# Tracing substitutions in a nanobody against a Spo0E family phosphatase

The target is an aspartyl-phosphate phosphatase of the Spo0E family from Sulfobacillus: MTDTDHSILQRVTELQRELDRIYASTLDINHPDLLAVSREINELLVEYLRKHLVAPPPEQMANDP

The starting binder is a nanobody of 121 residues: QGQLVESGGGLVQPGGSLRLSCADAGDGFIILELAWYRQAPGKERELVARIGIGGTTNYADFVKGRFTISRDNAKSTLYLQMNSLKPEDTAMYYCARRSIPIRRGRGSEYWGQGTRVTVSA

The site is mostly helical. It includes target Q16, L19, D20 and Y23 on one helical stretch, L34, L35, S38, I41 and N42 on another, and the loop residues I29, N30, A62 and N63. It therefore offers both hydrophobic surface and hydrogen-bond partners to the nanobody's binding loops, CDR1, CDR2 and CDR3.

All structures and binding outcomes here are predicted, not measured. Numbering is sequential along each chain and follows no antibody scheme, and residues belong to the binder unless marked as the target's. Each mutant is built on the running best and compared with it, beginning with the starting design, which has no reliably modelled position on the target.

## D to G at position 27, R to Q at position 98

D27 sits in CDR1 and R98 in CDR3, and neither has contacts that can be assigned in the starting design. Provided these substitutions are present, the binder's hold is predicted to loosen. The mutant also lacks a dependable pose, so contacts cannot explain the result.

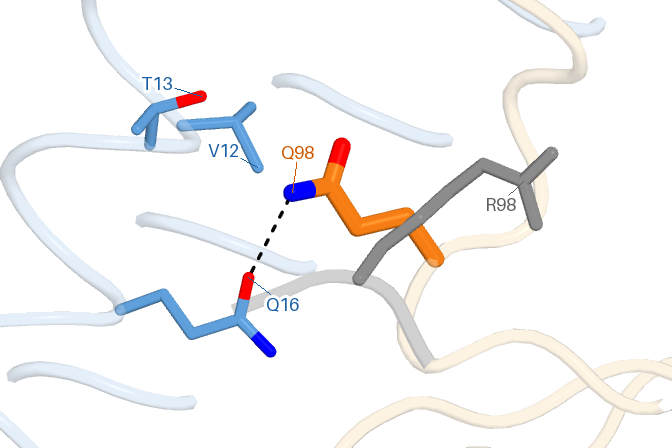
R to Q at position 98, with the old binder overlaid on the new pose, shows the old side chain in gray, the new in orange, and target V12, T13 and Q16 in blue. In every panel, a dashed line is a polar contact in that particular model; the text follows the consensus of the predictions, so the two can differ.

## I to V at position 31, I to A at position 53

These isoleucines lie in CDR1 and CDR2, also without assignable partners. After both are shortened, the binder shows a predicted gain in affinity and becomes the running best.

A pose now emerges. V31 grazes target L19, while A53 rests against target Q16 and L19 and hydrogen-bonds through its backbone to target D20. Alanine's small methyl group may let CDR2 approach the helix more closely than branched isoleucine allows, although the two substitutions share the credit.

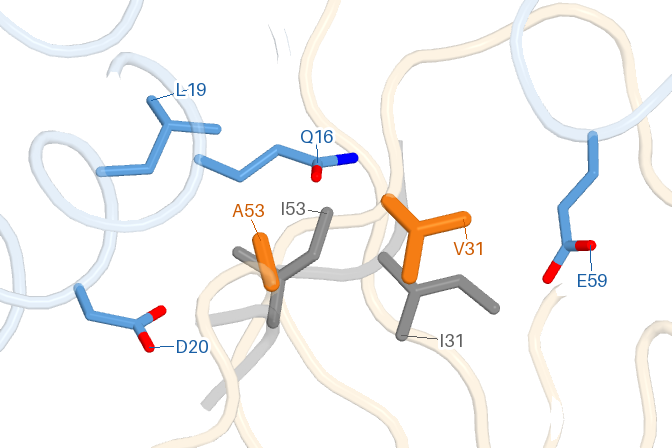
I to A at position 53 and I to V at position 31 appear with target Q16, L19 and D20.

## A to I at position 53, R to S at position 98, S to G at position 99

A53 lies against target Q16 and L19. In CDR3, R98 leans on target I29, which S99 just reaches. The binder bearing these substitutions is predicted to fall far short of the running best. No reliable pose remains, perhaps because isoleucine crowds the helix while serine lacks the long stem with which arginine can cover a hydrophobic neighbor.

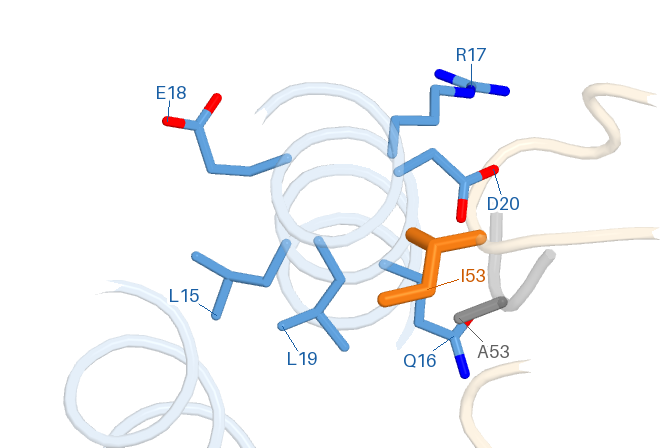
A to I at position 53 is overlaid on the earlier pose beside target Q16, L19 and D20.

## V to P at position 31, T to R at position 56

V31 brushes target L19, and T56 in CDR2 holds target D20 through packing and both backbone and side-chain hydrogen bonds. With these substitutions present, the modelled hold loosens greatly, and the pose becomes uncertain. Arginine can pair with aspartate, but it probably cannot copy the short-range bond of threonine's hydroxyl. Proline may also distort CDR1.

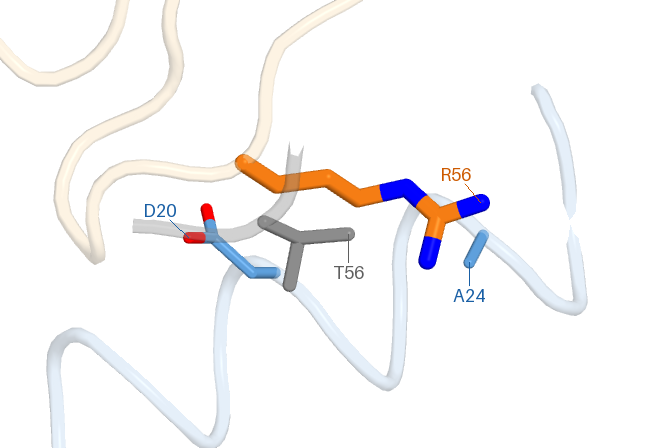
T to R at position 56 appears with target D20 and A24.

## F to N at position 29, A to H at position 53, I to W at position 100

F29 in CDR1 meets target N63, A53 meets target Q16 and L19, and I100 in CDR3 nestles among target L19, L34 and S38. After these substitutions, predicted affinity drops far below the running best. The binder cannot be placed reliably. Larger rings may overfill two close fits, while asparagine gives up phenylalanine's broad packing surface.

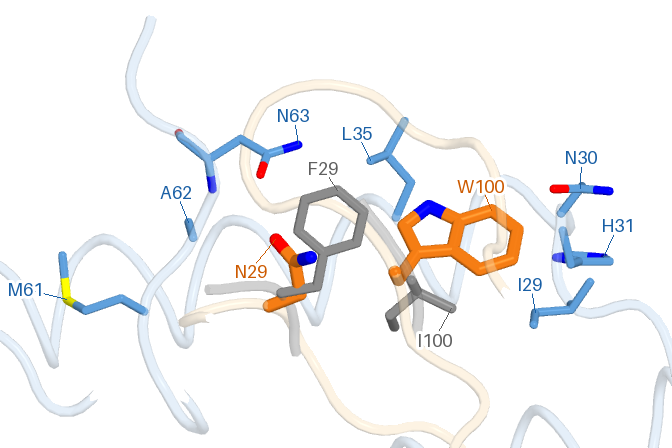
An overlay shows I to W at position 100 and F to N at position 29 with target I29, L35 and N63.

## G to A at position 26, G to F at position 28

In CDR1, G26 has no lasting partner, while G28 hydrogen-bonds backbone to backbone with target A62 and N63. The binder bearing this pair is expected to underperform the running best. Its pose is unresolved, but a side chain at position 28 could hinder the close approach of the two backbones.

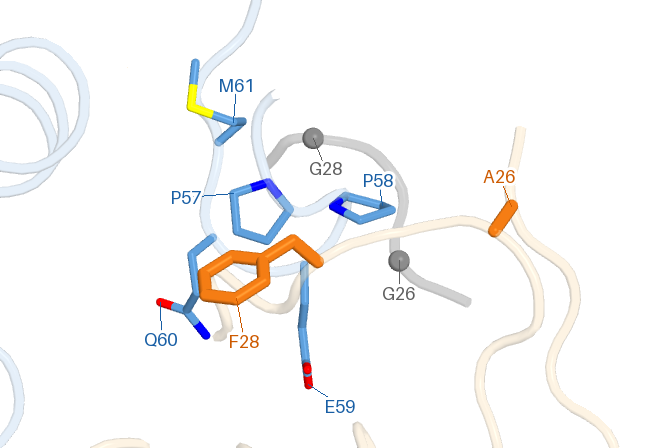
An overlay shows G to F at position 28 and G to A at position 26 with target P57 through M61.

## V to I at position 31, G to S at position 52, T to R at position 56

V31 lightly contacts target L19, and G52 skims target D20, the residue that T56 bonds to. Provided all three substitutions are present, the hold is predicted to loosen sharply. No trustworthy pose results. Both CDR2 substitutions add bulk near target D20 and may disrupt its hydrogen bonds.

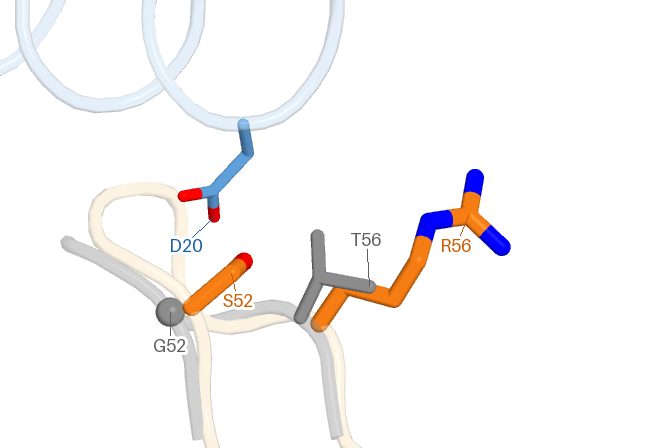
An overlay shows T to R at position 56 and G to S at position 52 with target D20.

## R to G at position 50, I to W at position 100

R50 in CDR2 just reaches target Y23, and I100 sits against target L19, L34 and S38. After these substitutions, the binder shows a large computed loss in affinity and no clear pose. Tryptophan again accompanies a loss, which suggests limited room, though glycine at position 50 could also weaken the base of CDR2.

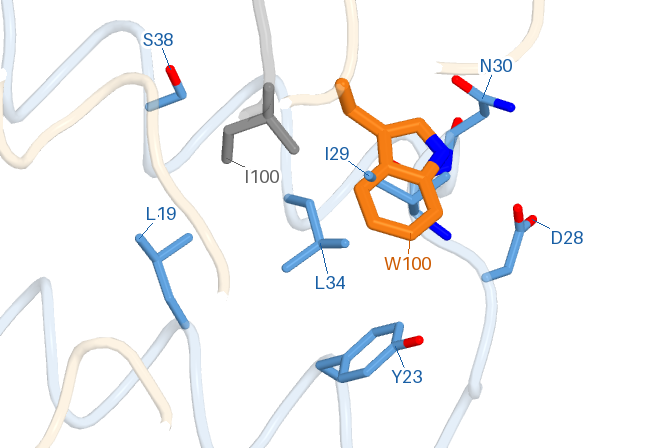
I to W at position 100 is overlaid on the earlier pose among target L19, Y23, L34 and S38.

## G to R at position 54, G to K at position 55

Both CDR2 glycines hydrogen-bond through their backbones to target D20, and G54 also bonds to the backbone of target Q16. The binder bearing the two basic residues is predicted to trail the running best by far. Its placement is uncertain. Opposite charge alone seems insufficient near this aspartate, perhaps because the turn needs backbone angles that favor glycine at position 54.

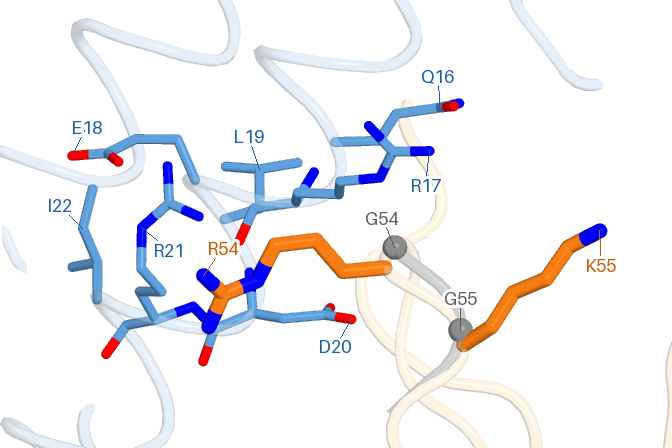
An overlay shows G to R at position 54 and G to K at position 55 with target Q16 through I22.

## G to H at position 28, I to N at position 30, R to H at position 103

G28 bonds to target A62 and N63, I30 rests on target S38 and I41, and R103 in CDR3 grazes target L35 and D64. With these substitutions in place, the predicted hold weakens greatly. The new contacts cannot be read, but polar asparagine is probably a poor replacement for isoleucine beside hydrophobic target I41, and histidine may crowd the backbone pairing.

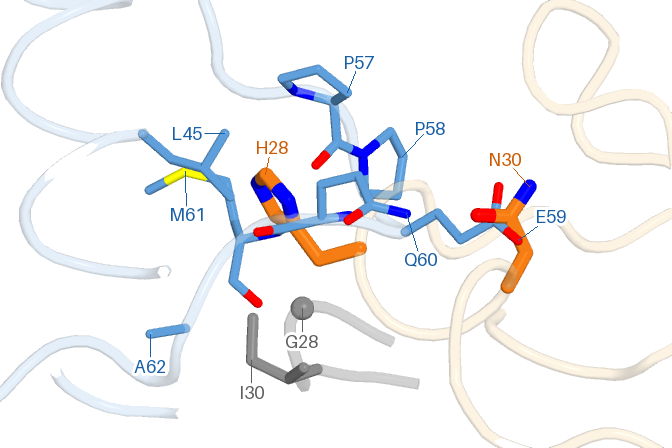
An overlay shows G to H at position 28 and I to N at position 30 with target L45, M61 and A62.

## D to Y at position 27, R to F at position 98, R to H at position 103

D27 brushes target N63, R98 lies against target I29, and R103 skims target L35 and D64. After all three become ring-bearing residues, predicted affinity falls below the running best. No firm pose accounts for this, although rigid rings may fit less easily than flexible arginines.

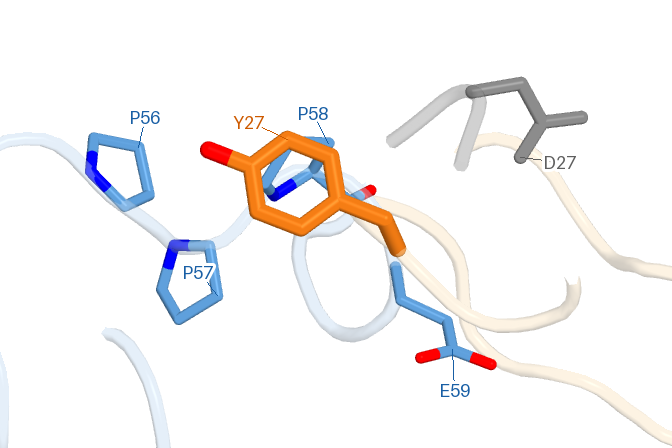
D to Y at position 27 is overlaid on the earlier pose near target P56 through E59.

## L to T at position 32, R to H at position 103

L32 in CDR1 fits against a hydrophobic patch formed by target Y23, I29 and L34, whereas R103 has only glancing contacts. The binder bearing this pair greatly underperforms the running best in the prediction and has no settled pose. Shorter, polar threonine probably leaves the patch poorly covered, though histidine may contribute.

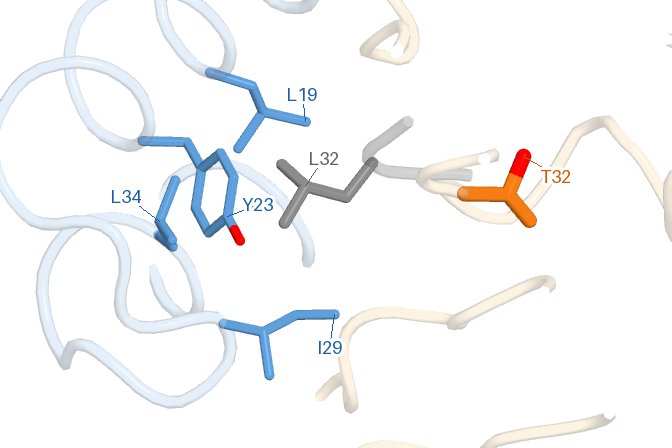
L to T at position 32 appears with target L19, Y23, I29 and L34.

## G to A at position 28, G to A at position 52

G28 pairs with the backbone of target A62 and N63, and G52 lies at the edge of target D20. Provided both alanines are present, the hold is expected to loosen drastically. Just two added methyl groups leave the pose unresolved, suggesting that at least one site needs glycine's small size or backbone freedom.

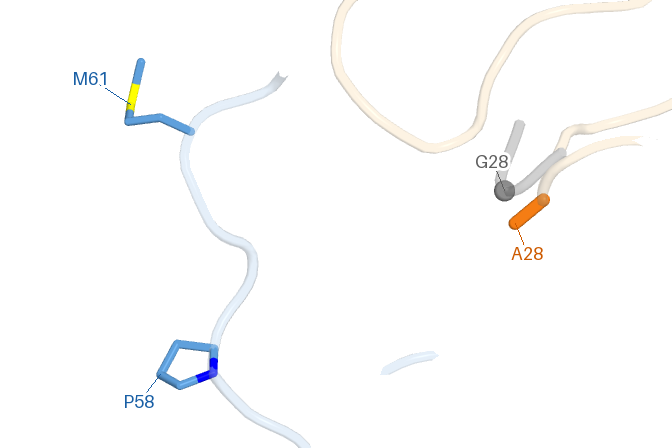
G to A at position 28 appears with target P58 and M61.

## L to W at position 32, A to E at position 53, G to N at position 55

L32 covers target Y23, I29 and L34, while the backbones of A53 and G55 bond to target D20. After these substitutions, the binder shows a steep predicted loss in affinity and cannot be positioned with confidence. Glutamate may repel target D20, and tryptophan may be too large for leucine's place.

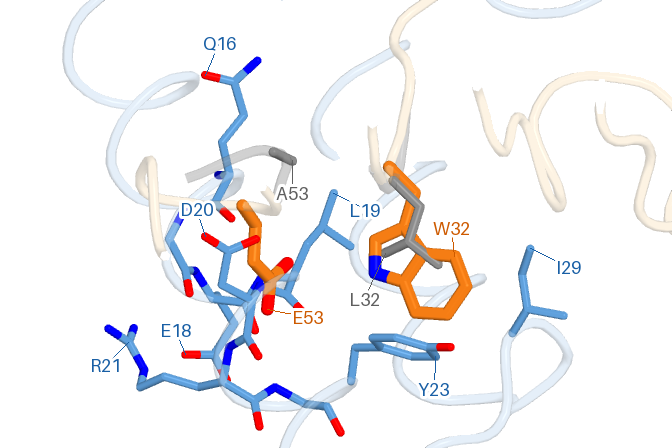
An overlay shows A to E at position 53 and L to W at position 32 with target L19, D20, Y23 and I29.

## G to Y at position 55, R to M at position 98, R to L at position 103

G55 bonds to target D20, R98 leans on target I29, and R103 brushes target L35 and D64. The binder bearing these substitutions is predicted to do far worse than the running best. With no dependable pose the cause stays open, but extra hydrophobic surface does not appear to help by itself.

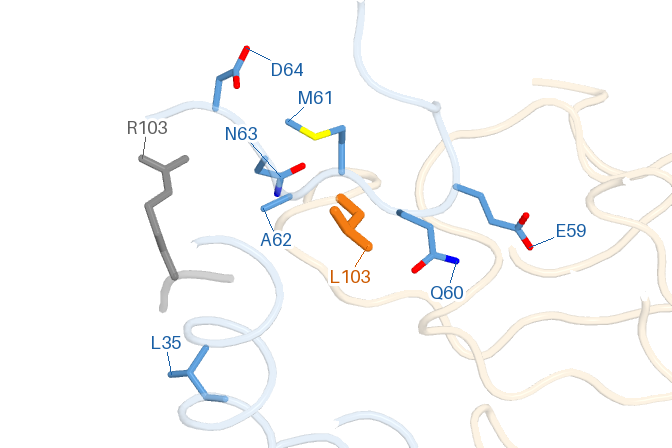
R to L at position 103 is overlaid on the earlier pose near target L35, N63 and D64.

## V to I at position 31, G to S at position 52, S to G at position 108

V31 and G52 lightly touch target L19 and D20, respectively, and S108 in CDR3 has no regular partner. With these substitutions present, the computed hold slackens greatly, and the pose is uncertain. Every mutant so far with a side chain at position 52 fares poorly, which suggests crowding, although none changes that position alone.

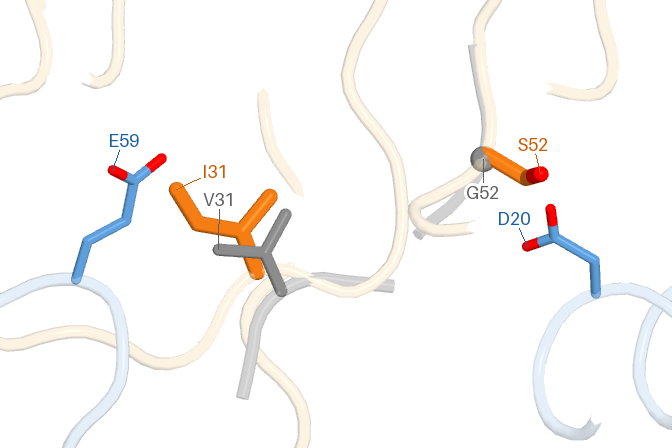
An overlay shows G to S at position 52 and V to I at position 31 with target D20 and E59.

## D to E at position 27, G to L at position 55, I to V at position 102

D27 grazes target N63, G55 bonds to target D20, and I102 in CDR3 rests against target N42 and A62. After these substitutions, the binder shows a predicted gain in affinity, and all three pass into the new running best.

L55 keeps the backbone bond to target D20, so glycine is not required for it. V102 retains only target N42, and E27 has no stable contact. Elsewhere, I30 parts from target I41, L32 from target I29, and I100 from target L19. These losses do not explain the gain.

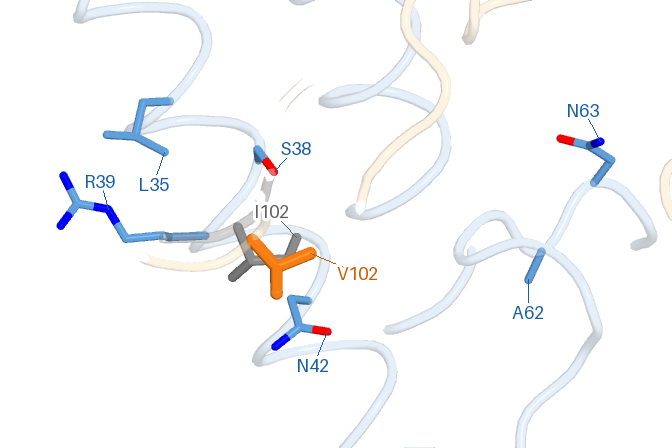
I to V at position 102 appears with target S38, N42 and A62.

## A to I at position 53, V to I at position 102, S to G at position 108

A53 now meets target L19 and bonds to target D20, V102 contacts target N42, and S108 just reaches target I29. The binder bearing these substitutions is expected to lag far behind the running best. Like every other design with I53, it lacks a reliable pose, which supports the idea of little room beside the helix.

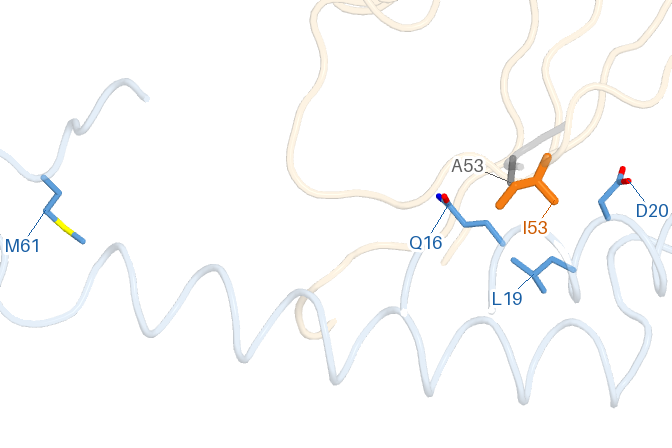
A to I at position 53 appears with target Q16, L19 and D20.

## L to G at position 55, P to D at position 101

Both old residues hydrogen-bond through their backbones, L55 to target D20 and P101, in CDR3, to target S38. Provided both substitutions are present, the hold is predicted to tighten greatly, and this mutant becomes the running best.

The pose shifts. G55 keeps the bond to target D20, while D101 has no persistent partner. I30 regains target I41, L32 regains target I29, and E33 replaces L32 against target Y23. Meanwhile I100 leaves target L34, and R106 leaves target N30. Removing proline's constraint and restoring glycine may let the loops settle differently, but neither substitution is tested alone.

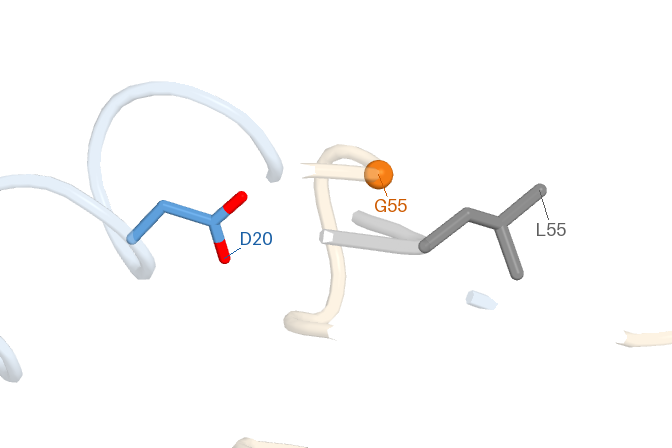
L to G at position 55 appears with target D20.

## The resulting design and what the target wants

The best design overall is: QGQLVESGGGLVQPGGSLRLSCADAGEGFIVLELAWYRQAPGKERELVARIGAGGTTNYADFVKGRFTISRDNAKSTLYLQMNSLKPEDTAMYYCARRSIDVRRGRGSEYWGQGTRVTVSA

It differs from the start by E27, V31, A53, D101 and V102. It is predicted to bind far better than the start, with moderate confidence in the modelled interface.

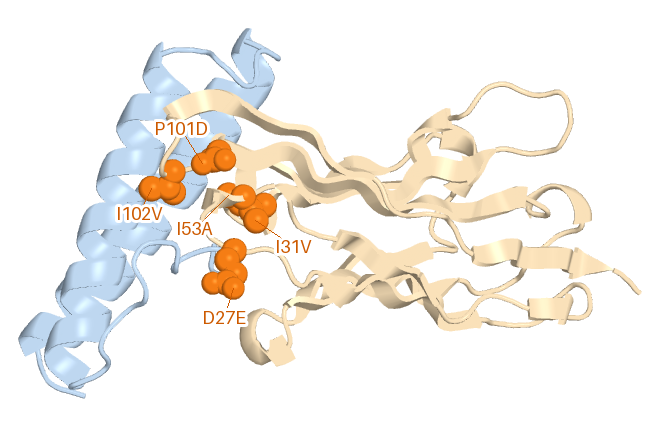
The final complex shows the target in pale blue and the binder in pale orange, with side chains that differ from the start as orange spheres.

Because every mutant combines substitutions, preferences at single positions are inferences. The predictions favor a compact CDR2 whose backbone, from position 53 to 56, hydrogen-bonds to target D20. That means glycine at 52 and 54, alanine at 53, and threonine's hydroxyl at 56. Position 55 accepts leucine, although the best design has glycine.

In CDR1, they favor glycine at 28, valine at 31, and hydrophobic packing from F29 on target N63, I30 on target S38, I41 and N42, and L32 on target L19, I29 and L34, with E33 lying against target Y23. In CDR3, they favor the long R98 beside target I29, medium-sized aliphatic residues at 100 and 102 against target L35, S38 and N42, and possibly aspartate over proline at 101. The backbone of G107 adds a bond to target N30.

The predictions argue against bulk or charge at positions 52 to 54, arginine at 56, any side chain at 28, polar residues at 30 or 32, and tryptophan at 32 or 100.